# Reshaping a minibinder against a DUF3052 family protein

A lone tryptophan stood out in a site otherwise crowded with lysines and arginines. The site, spread over helices, strands and loops, belonged to a DUF3052 family protein from Dehalococcoidia, and the sequence used may be just one domain of it. Every structure and binding effect described here was computed, and none was measured.

Target: MEKDLAARLGIRPGSKVCLLRPDEDTVSRLSGRDITLIVNGLEENCDVILYWIDQSKGIGEKMAFLQSKVKPDGRIWVIMPRKEVAAERKLNIDWNEVQKEVLKTKLVDNKVVSINKEEYAIQFVIRKKYRKEGTKC

Starting 68-residue binder: MKEEIVGNNRVIIEFDKNGYIKQVIAYDKDGNIVARQSQYEDDSPKRVEPVFTLDEYDDVIDIELIEV

Predicted starting complex, target first:
Amino acid sequence: MEKDLAARLGIRPGSKVCLLRPDEDTVSRLSGRDITLIVNGLEENCDVILYWIDQSKGIGEKMAFLQSKVKPDGRIWVIMPRKEVAAERKLNIDWNEVQKEVLKTKLVDNKVVSINKEEYAIQFVIRKKYRKEGTKC
Amino acid sequence: MKEEIVGNNRVIIEFDKNGYIKQVIAYDKDGNIVARQSQYEDDSPKRVEPVFTLDEYDDVIDIELIEV
Repeated sequence: MEKDLAARLGIRPGSKVCLLRPDEDTVSRLSGRDITLIVNGLEENCDVILYWIDQSKGIGEKMAFLQSKVKPDGRIWVIMPRKEVAAERKLNIDWNEVQKEVLKTKLVDNKVVSINKEEYAIQFVIRKKYRKEGTKC
Repeated sequence: MKEEIVGNNRVIIEFDKNGYIKQVIAYDKDGNIVARQSQYEDDSPKRVEPVFTLDEYDDVIDIELIEV
């Protein structure tokens, strides 16, 4: 039996999880759990943020803002369609641009998982040097 | 680096200069990264083995690194 989606995304019981522009299937798959699920909303000190994008433009600034809302040991997942799906949908998404722009912030990527056959998610976390000192930016 | 097939996917295992696994990446037939896990910014990397999660179609959907 495959691992549960929530577990693969680092979502634990008691987590505060913010979903930005989610599809209904993913909301359904995360519902009914012992978590606080905030759909199309953003609160301070989120454990996990899931952010669906349809363009790479402005990603660095948006992610810096999201980083200010996530706990120091939390994570931000950027969800995007696979290359072929993005091309079919005529979306302006470039994975290398996303990574390059976000790496200019305090965030670093360390994991990719598949969400479904059309989408994957990149996990970004606050770099350890910014977490160990308890510093909030 | 090391290359192998896991389920339906080509997997690349990259090592650092000391032989520790740096990252493990799974690709689909079109070259998309479908799963990845690294020893992120670890100044003291661990001896690990990859563990793969496959869906019902034998496609890799997740990779974990487990300390050995």

In the starting model, the binder's fourth and sixth strands made backbone hydrogen bonds to the target stretch from Asn110 to Ser114, with loops reaching out on either side. Each trial was built on the best design so far, called the parent, and compared with it.

## Trial 1: Position 33

Checked in silico, tyrosine in place of the binder's Ile33 looked like a wash. Both side chains rested against the target's Val112 from a loop, so this hydrophobic contact seemed to accept a ring as readily as a branched chain. Elsewhere, binder Tyr40 slipped off target Val108. Isoleucine stayed.

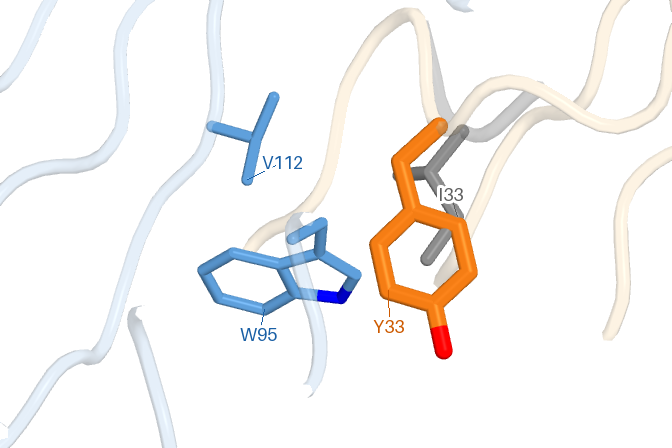
Tyrosine in place of Ile33 near Trp95 and Val112, with the old side chain gray, the new one orange and target residues blue. In every panel, a dashed line is a polar contact in that particular model; the discussion ignores those that don't recur across predictions.

## Trial 2: Position 55

For this binder, tyrosine in place of Asp55 was predicted to hinder binding severely. The loop aspartate had formed a salt bridge with the target's Lys117, which a neutral ring could not supply. The variant had no reliable docked arrangement, leaving it unclear whether lost charge or added bulk was to blame. It was dropped.

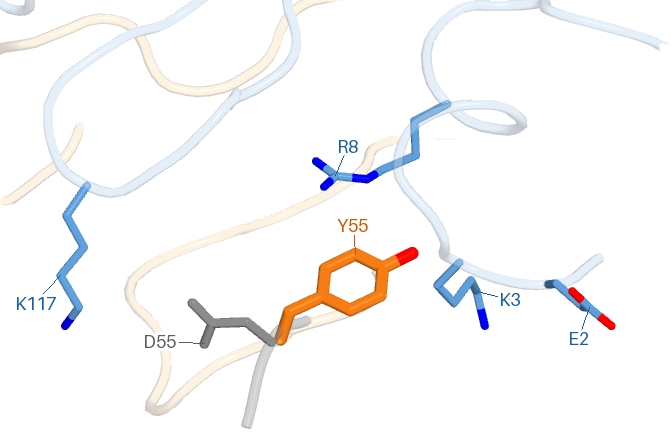
Tyrosine in place of Asp55, shown with target Glu2, Lys3, Arg8 and Lys117.

## Trial 3: Position 42

Phenylalanine in place of Asp42 was a probable improvement against the target. The aspartate had only grazed the target's Lys128, whereas the new residue hydrogen-bonded to it through its backbone. Binder Tyr40 gained a backbone bond to Lys128 too, and binder Glu41 and Arg36 made new contacts with target Asn110. Bonds from binder Gln37 and Tyr40 to the backbones of target Asn110 and Ile126, respectively, were lost.

The ring itself showed no packing against the target, so I suspect it helped by resettling the loop. This design became the parent.

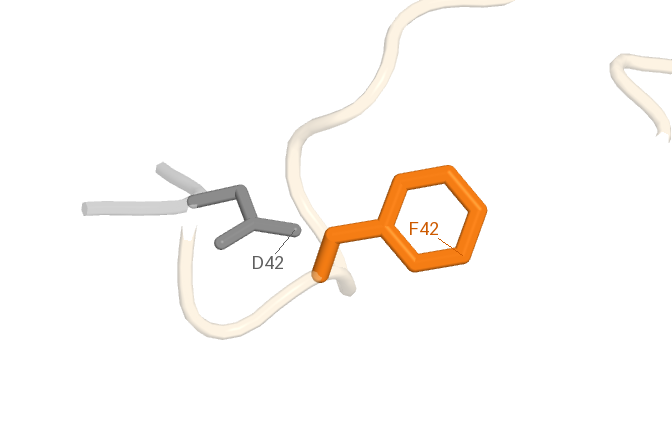
Phenylalanine in place of Asp42, with the old binder laid onto the new pose and no target residue near enough to draw.

## Trial 4: Position 35

Modelled with asparagine in place of Ala35, the binder looked like a major downgrade. The alanine, in the fourth strand, had just brushed the target's Val112, and the variant could not be placed with confidence. A larger, polar side chain may have disturbed the strand or its pairing with the target. Alanine was retained.

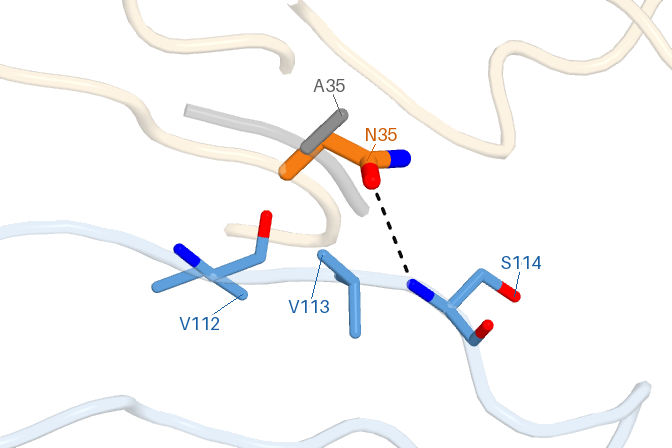
Asparagine in place of Ala35, shown with target Val112, Val113 and Ser114.

## Trial 5: Position 61

Glutamate in place of Ile61 hindered predicted binding. From the sixth strand, the isoleucine had lain against the target's Glu2, Arg8 and Ser114. Glutamate kept the backbone bond to Ser114 and added a salt bridge to Arg8 and a hydrogen bond to the Lys3 backbone. However, it lost the packing against Ser114 and brought its negative charge close to Glu2. Those costs apparently outweighed the new bonds, and isoleucine remained.

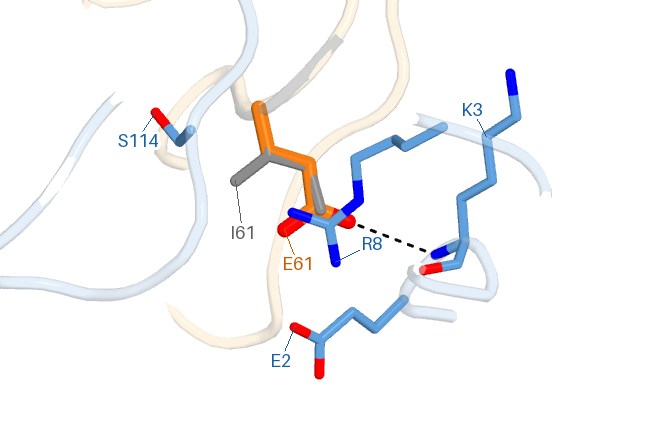
Glutamate in place of Ile61 among target Glu2, Lys3, Arg8 and Ser114.

## Trial 6: Position 30

Tryptophan in place of Asp30 came out of the calculation as a probable wash. The loop aspartate had sat close to the like charge of the target's Glu84. The indole leaned against that glutamate instead, and binder Ile33 gained contact with target Trp95. These favorable-looking contacts did not explain the flat result, and the change was not kept.

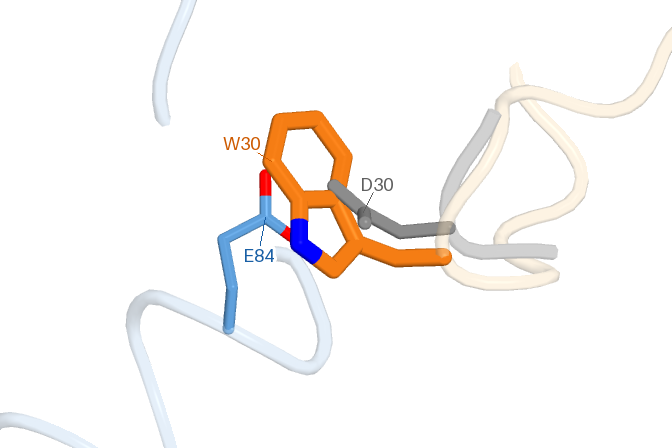
Tryptophan in place of Asp30 beside target Glu84.

## Trial 7: Position 40

Tested in silico, phenylalanine in place of Tyr40 looked like a downgrade. This loop tyrosine had nestled among the target's Val108, Asn110, Val125 and Lys128, hydrogen-bonding to Lys128 through both backbone and side chain. Phenylalanine held no consistent contact, and binder Glu41 and Phe42 lost their hydrogen bonds too, although Asp43 found a salt bridge to target Lys128. As only a hydroxyl had been removed, that group probably anchored the ring and its loop. Tyrosine was kept.

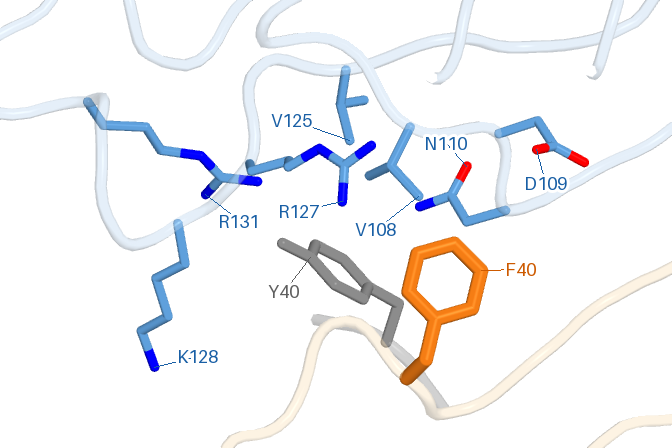
Phenylalanine in place of Tyr40, with target residues including Val108, Asn110, Val125 and Lys128.

## Trial 8: Position 28

In this binder, tyrosine in place of Asp28 was expected to hinder binding badly. Although near the target's acidic Glu84, the loop aspartate had made a salt bridge with target Arg82, which tyrosine scarcely reached. Binder Asn32 also lost its hydrogen bonds to target Lys83 and Glu84, and binder Val34 its backbone pairing with target Ser114. The salt bridge seemed to steady this whole end of the interface, and the parent stood.

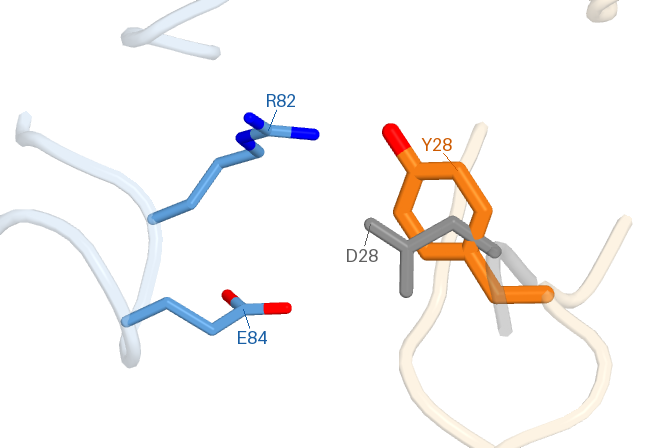
Tyrosine in place of Asp28, shown with target Arg82 and Glu84.

## Trial 9: Positions 28, 32 and 38

Lysine in place of Asp28, aspartate in place of Asn32 and histidine in place of Ser38 together gave a probable large impairment in the model. Lys28 traded the salt bridge with target Arg82 for one with Glu84. Asp32 retained only glancing contact with target Arg82 and Lys83, losing the asparagine's hydrogen bonds. His38, in the fourth strand, kept its backbone pairing with target Asn110, while binder Val34 again lost its pairing with Ser114.

The damage resembled that in trial 8, but no single change could be blamed. None was carried forward.

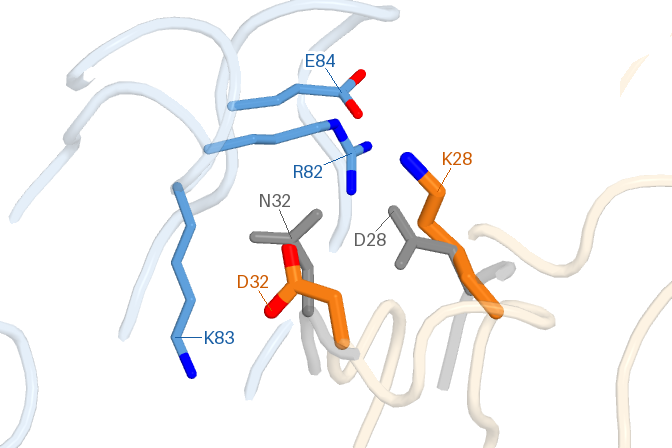
Lysine in place of Asp28 and aspartate in place of Asn32, shown with target Arg82, Lys83 and Glu84.

## Trial 10: Position 30

By computation, tyrosine in place of Asp30 looked like an upgrade. The ring settled against the target's Glu84, removing the like-charge pairing, and binder Ile33 reached target Trp95. The gain came even though binder Asp55, Tyr57 and Asp59 let go of target Lys117.

Relief of repulsion could be only part of the reason, since tryptophan had made the same local contacts without benefit. Its greater size may have carried a cost. The Tyr30 design became the parent.

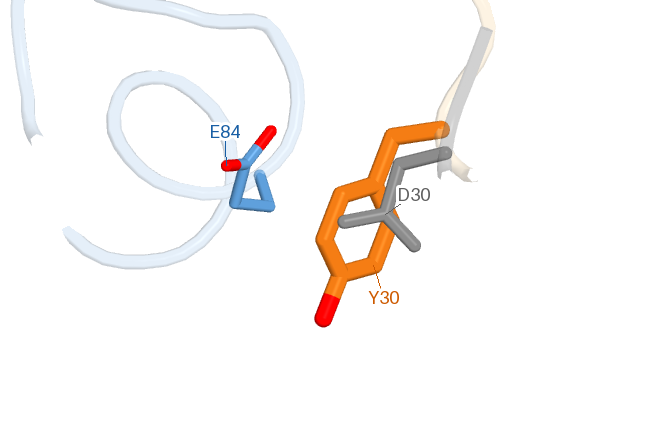
Tyrosine in place of Asp30 beside target Glu84.

## Trial 11: Positions 35, 42 and 62

Combining valine in place of Ala35, isoleucine in place of Phe42 and leucine in place of Asp62 was predicted to hinder binding greatly. No trustworthy complex emerged. In the parent, Ala35 had skimmed target Val112, Phe42 had bonded to Lys128 through its backbone, and Asp62, in the sixth strand, had touched Arg8 and Val113 while forming a salt bridge with Lys111. Crowding at 35, a reshaped loop or the missing charge could each have contributed. All three were discarded.

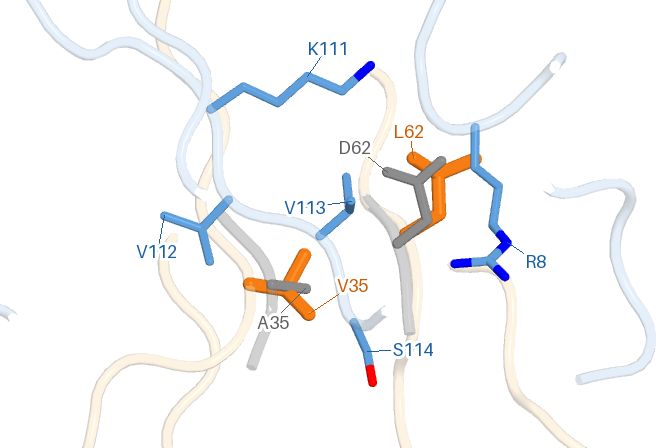
Valine in place of Ala35 and leucine in place of Asp62, shown with target Arg8 and Lys111 through Ser114.

## Trial 12: Position 53

Valine in place of Thr53 amounted to a probable wash in predicted binding. This fifth-strand position shifted its contact from the target's Glu2 to Lys3, and binder Asp55, Tyr57 and Asp59 regained target Lys117. The two side chains are nearly the same shape, so the threonine hydroxyl evidently mattered little. The parent was unchanged.

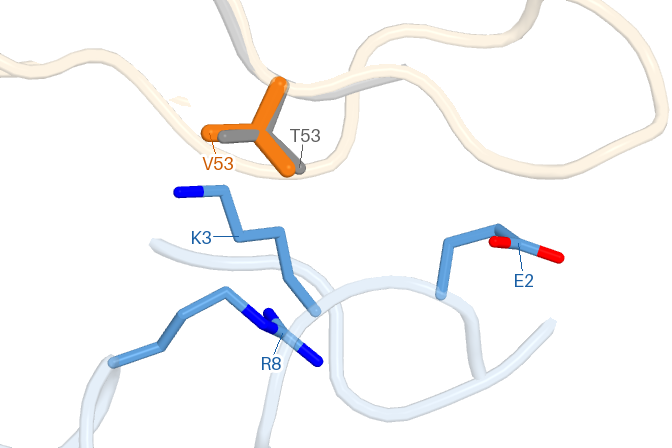
Valine in place of Thr53, shown with target Glu2, Lys3 and Arg8.

## Trial 13: Position 64

Checked in silico, glutamine in place of Glu64 looked about even with the parent. The sixth-strand glutamate had lain against the target's Lys3 in a salt bridge, whereas glutamine found no lasting partner. Binder Thr53 now touched Lys3, and Tyr57 and Asp59 returned to target Lys117. The salt bridge appeared dispensable, but the change was not adopted.

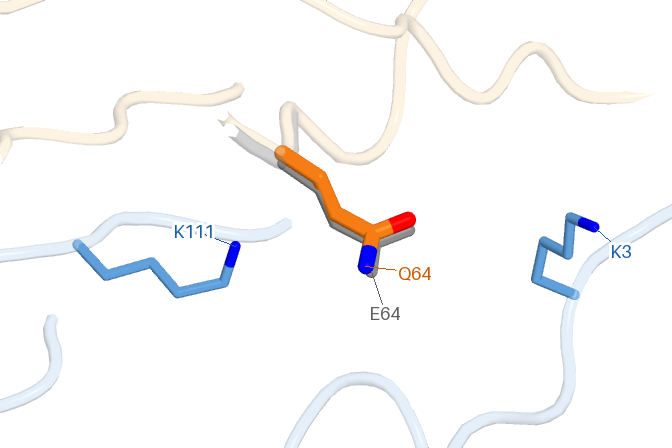
Glutamine in place of Glu64, shown with target Lys3 and Lys111.

## Trial 14: Position 64

For this binder, valine in place of Glu64 was computed to be binding-neutral. It gave up the salt bridge with target Lys3 and made only slight contact with Lys111, while binder Asp62 lost touch with target Val113. With both a polar and a nonpolar substitute tolerated, the acid seemed to contribute little. The parent stayed.

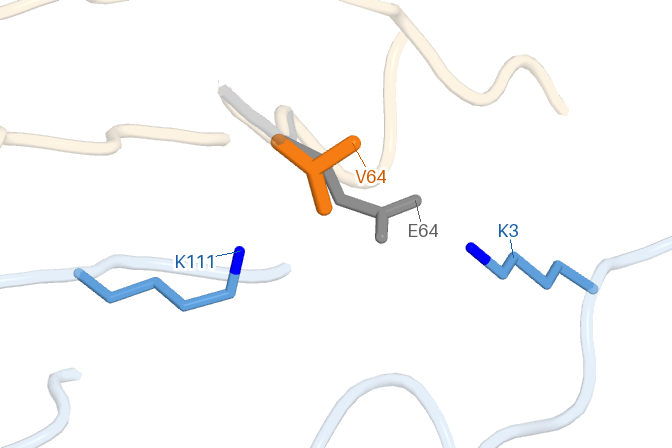
Valine in place of Glu64, shown with target Lys3 and Lys111.

## Trial 15: Position 30

Histidine in place of Tyr30 was another probable wash in the model. The smaller ring rested against target Glu84 as tyrosine had, and binder Asp55, Tyr57 and Asp59 recovered target Lys117. This suggested that a modest ring sufficed and that the phenol hydroxyl was not essential. Tyrosine remained.

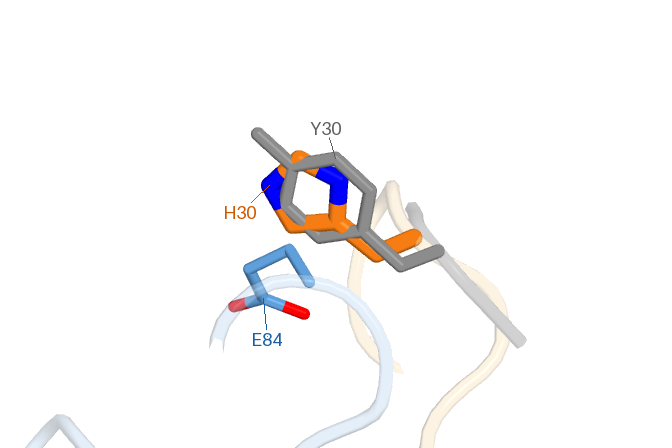
Histidine in place of Tyr30 beside target Glu84.

## Trial 16: Positions 38, 53 and 64

Modelled together, asparagine in place of Ser38, valine in place of Thr53 and glutamine in place of Glu64 looked like an upgrade. Asn38 preserved the backbone pairing with target Asn110 and lay against that residue, replacing the serine's side-chain hydrogen bond. Val53 moved to target Lys3, which Gln64 released. Binder Ile61 left target Glu2 and gained a backbone bond to Arg8, while binder Arg36 lost its contact with Asn110.

Val53 and Gln64 had each been neutral alone, which made Asn38 a tempting explanation. It was never tried by itself, however, so the credit belonged to the combination. All three passed into the new parent.

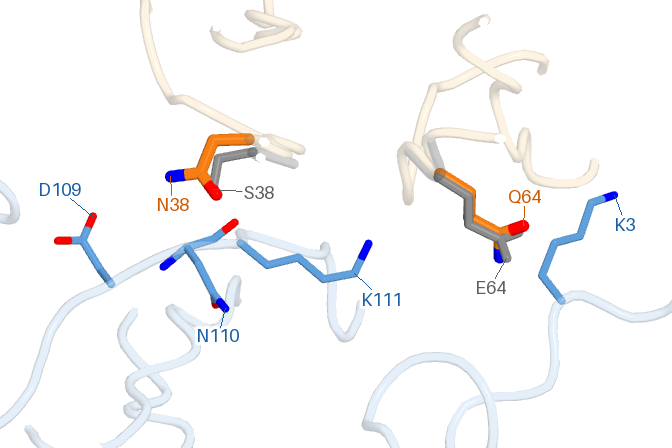
Asparagine in place of Ser38 and glutamine in place of Glu64, shown with target Lys3, Asp109, Asn110 and Lys111.

## Trial 17: Position 40

Leucine in place of Tyr40 was predicted to hinder binding sharply. It touched the target's Val108 and Asn110 but lost the tyrosine's hold on Val125 and Lys128. New bonds from binder Glu41 and Asp43 to Lys128 did not make up the difference. Taken with trial 7, this suggested that hydrophobic bulk could not substitute for a ring tipped with a hydroxyl. The change was rejected.

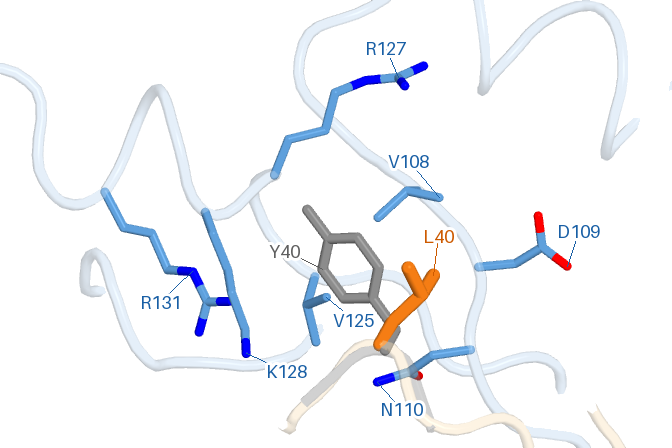
Leucine in place of Tyr40, with target residues including Val108, Asn110, Val125 and Lys128.

## The final design

The best design came from trial 16 and carried Tyr30, Asn38, Phe42, Val53 and Gln64. Its predicted binding was far better than the starting binder's, and its interface was modelled with confidence.

Final binder: MKEEIVGNNRVIIEFDKNGYIKQVIAYDKYGNIVARQNQYEFDSPKRVEPVFVLDEYDDVIDIQLIEV

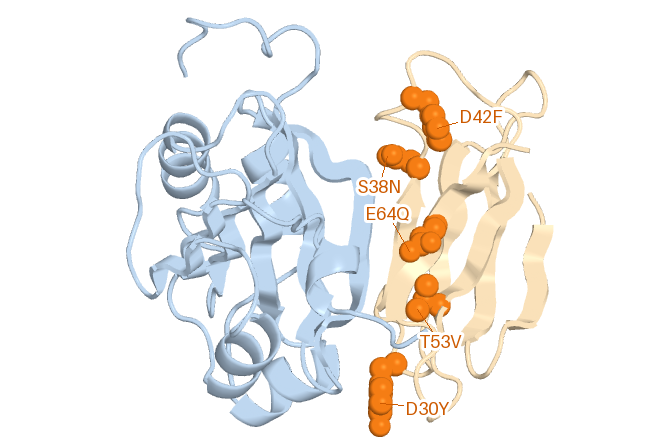
The final complex, with the target pale blue, the binder pale orange and side chains that differ from the start as orange spheres.

## What this target wants

The predictions favored an interface built on backbone pairing, with binder Val34, Arg36, Asn38 and Ile61 bonded along target Asn110 to Ser114. Within those strands they preferred a small alanine at 35 and a hydrophobic isoleucine at 61. Salt bridges from binder Arg36 to target Asp109 and from Asp62 to Lys111 persisted, though neither was tested alone.

In the binder's loops, the models favored tyrosine at 40 against target Val108, Val125 and Lys128, and phenylalanine over aspartate at 42. They also favored aspartate at 28 for target Arg82, supported by Asn32, and tyrosine or histidine at 30 against target Glu84. Positions 33, 53 and 64 tolerated the substitutes tried.

The predictions argued against removing the Tyr40 hydroxyl, giving up the acid at 28, enlarging Ala35 or putting an acid at 61 beside target Glu2. Tyrosine at 55 was also strongly disfavored, although that position's salt bridge came and went with little apparent effect. Even on so basic a surface, a new salt bridge was no guarantee of better predicted binding.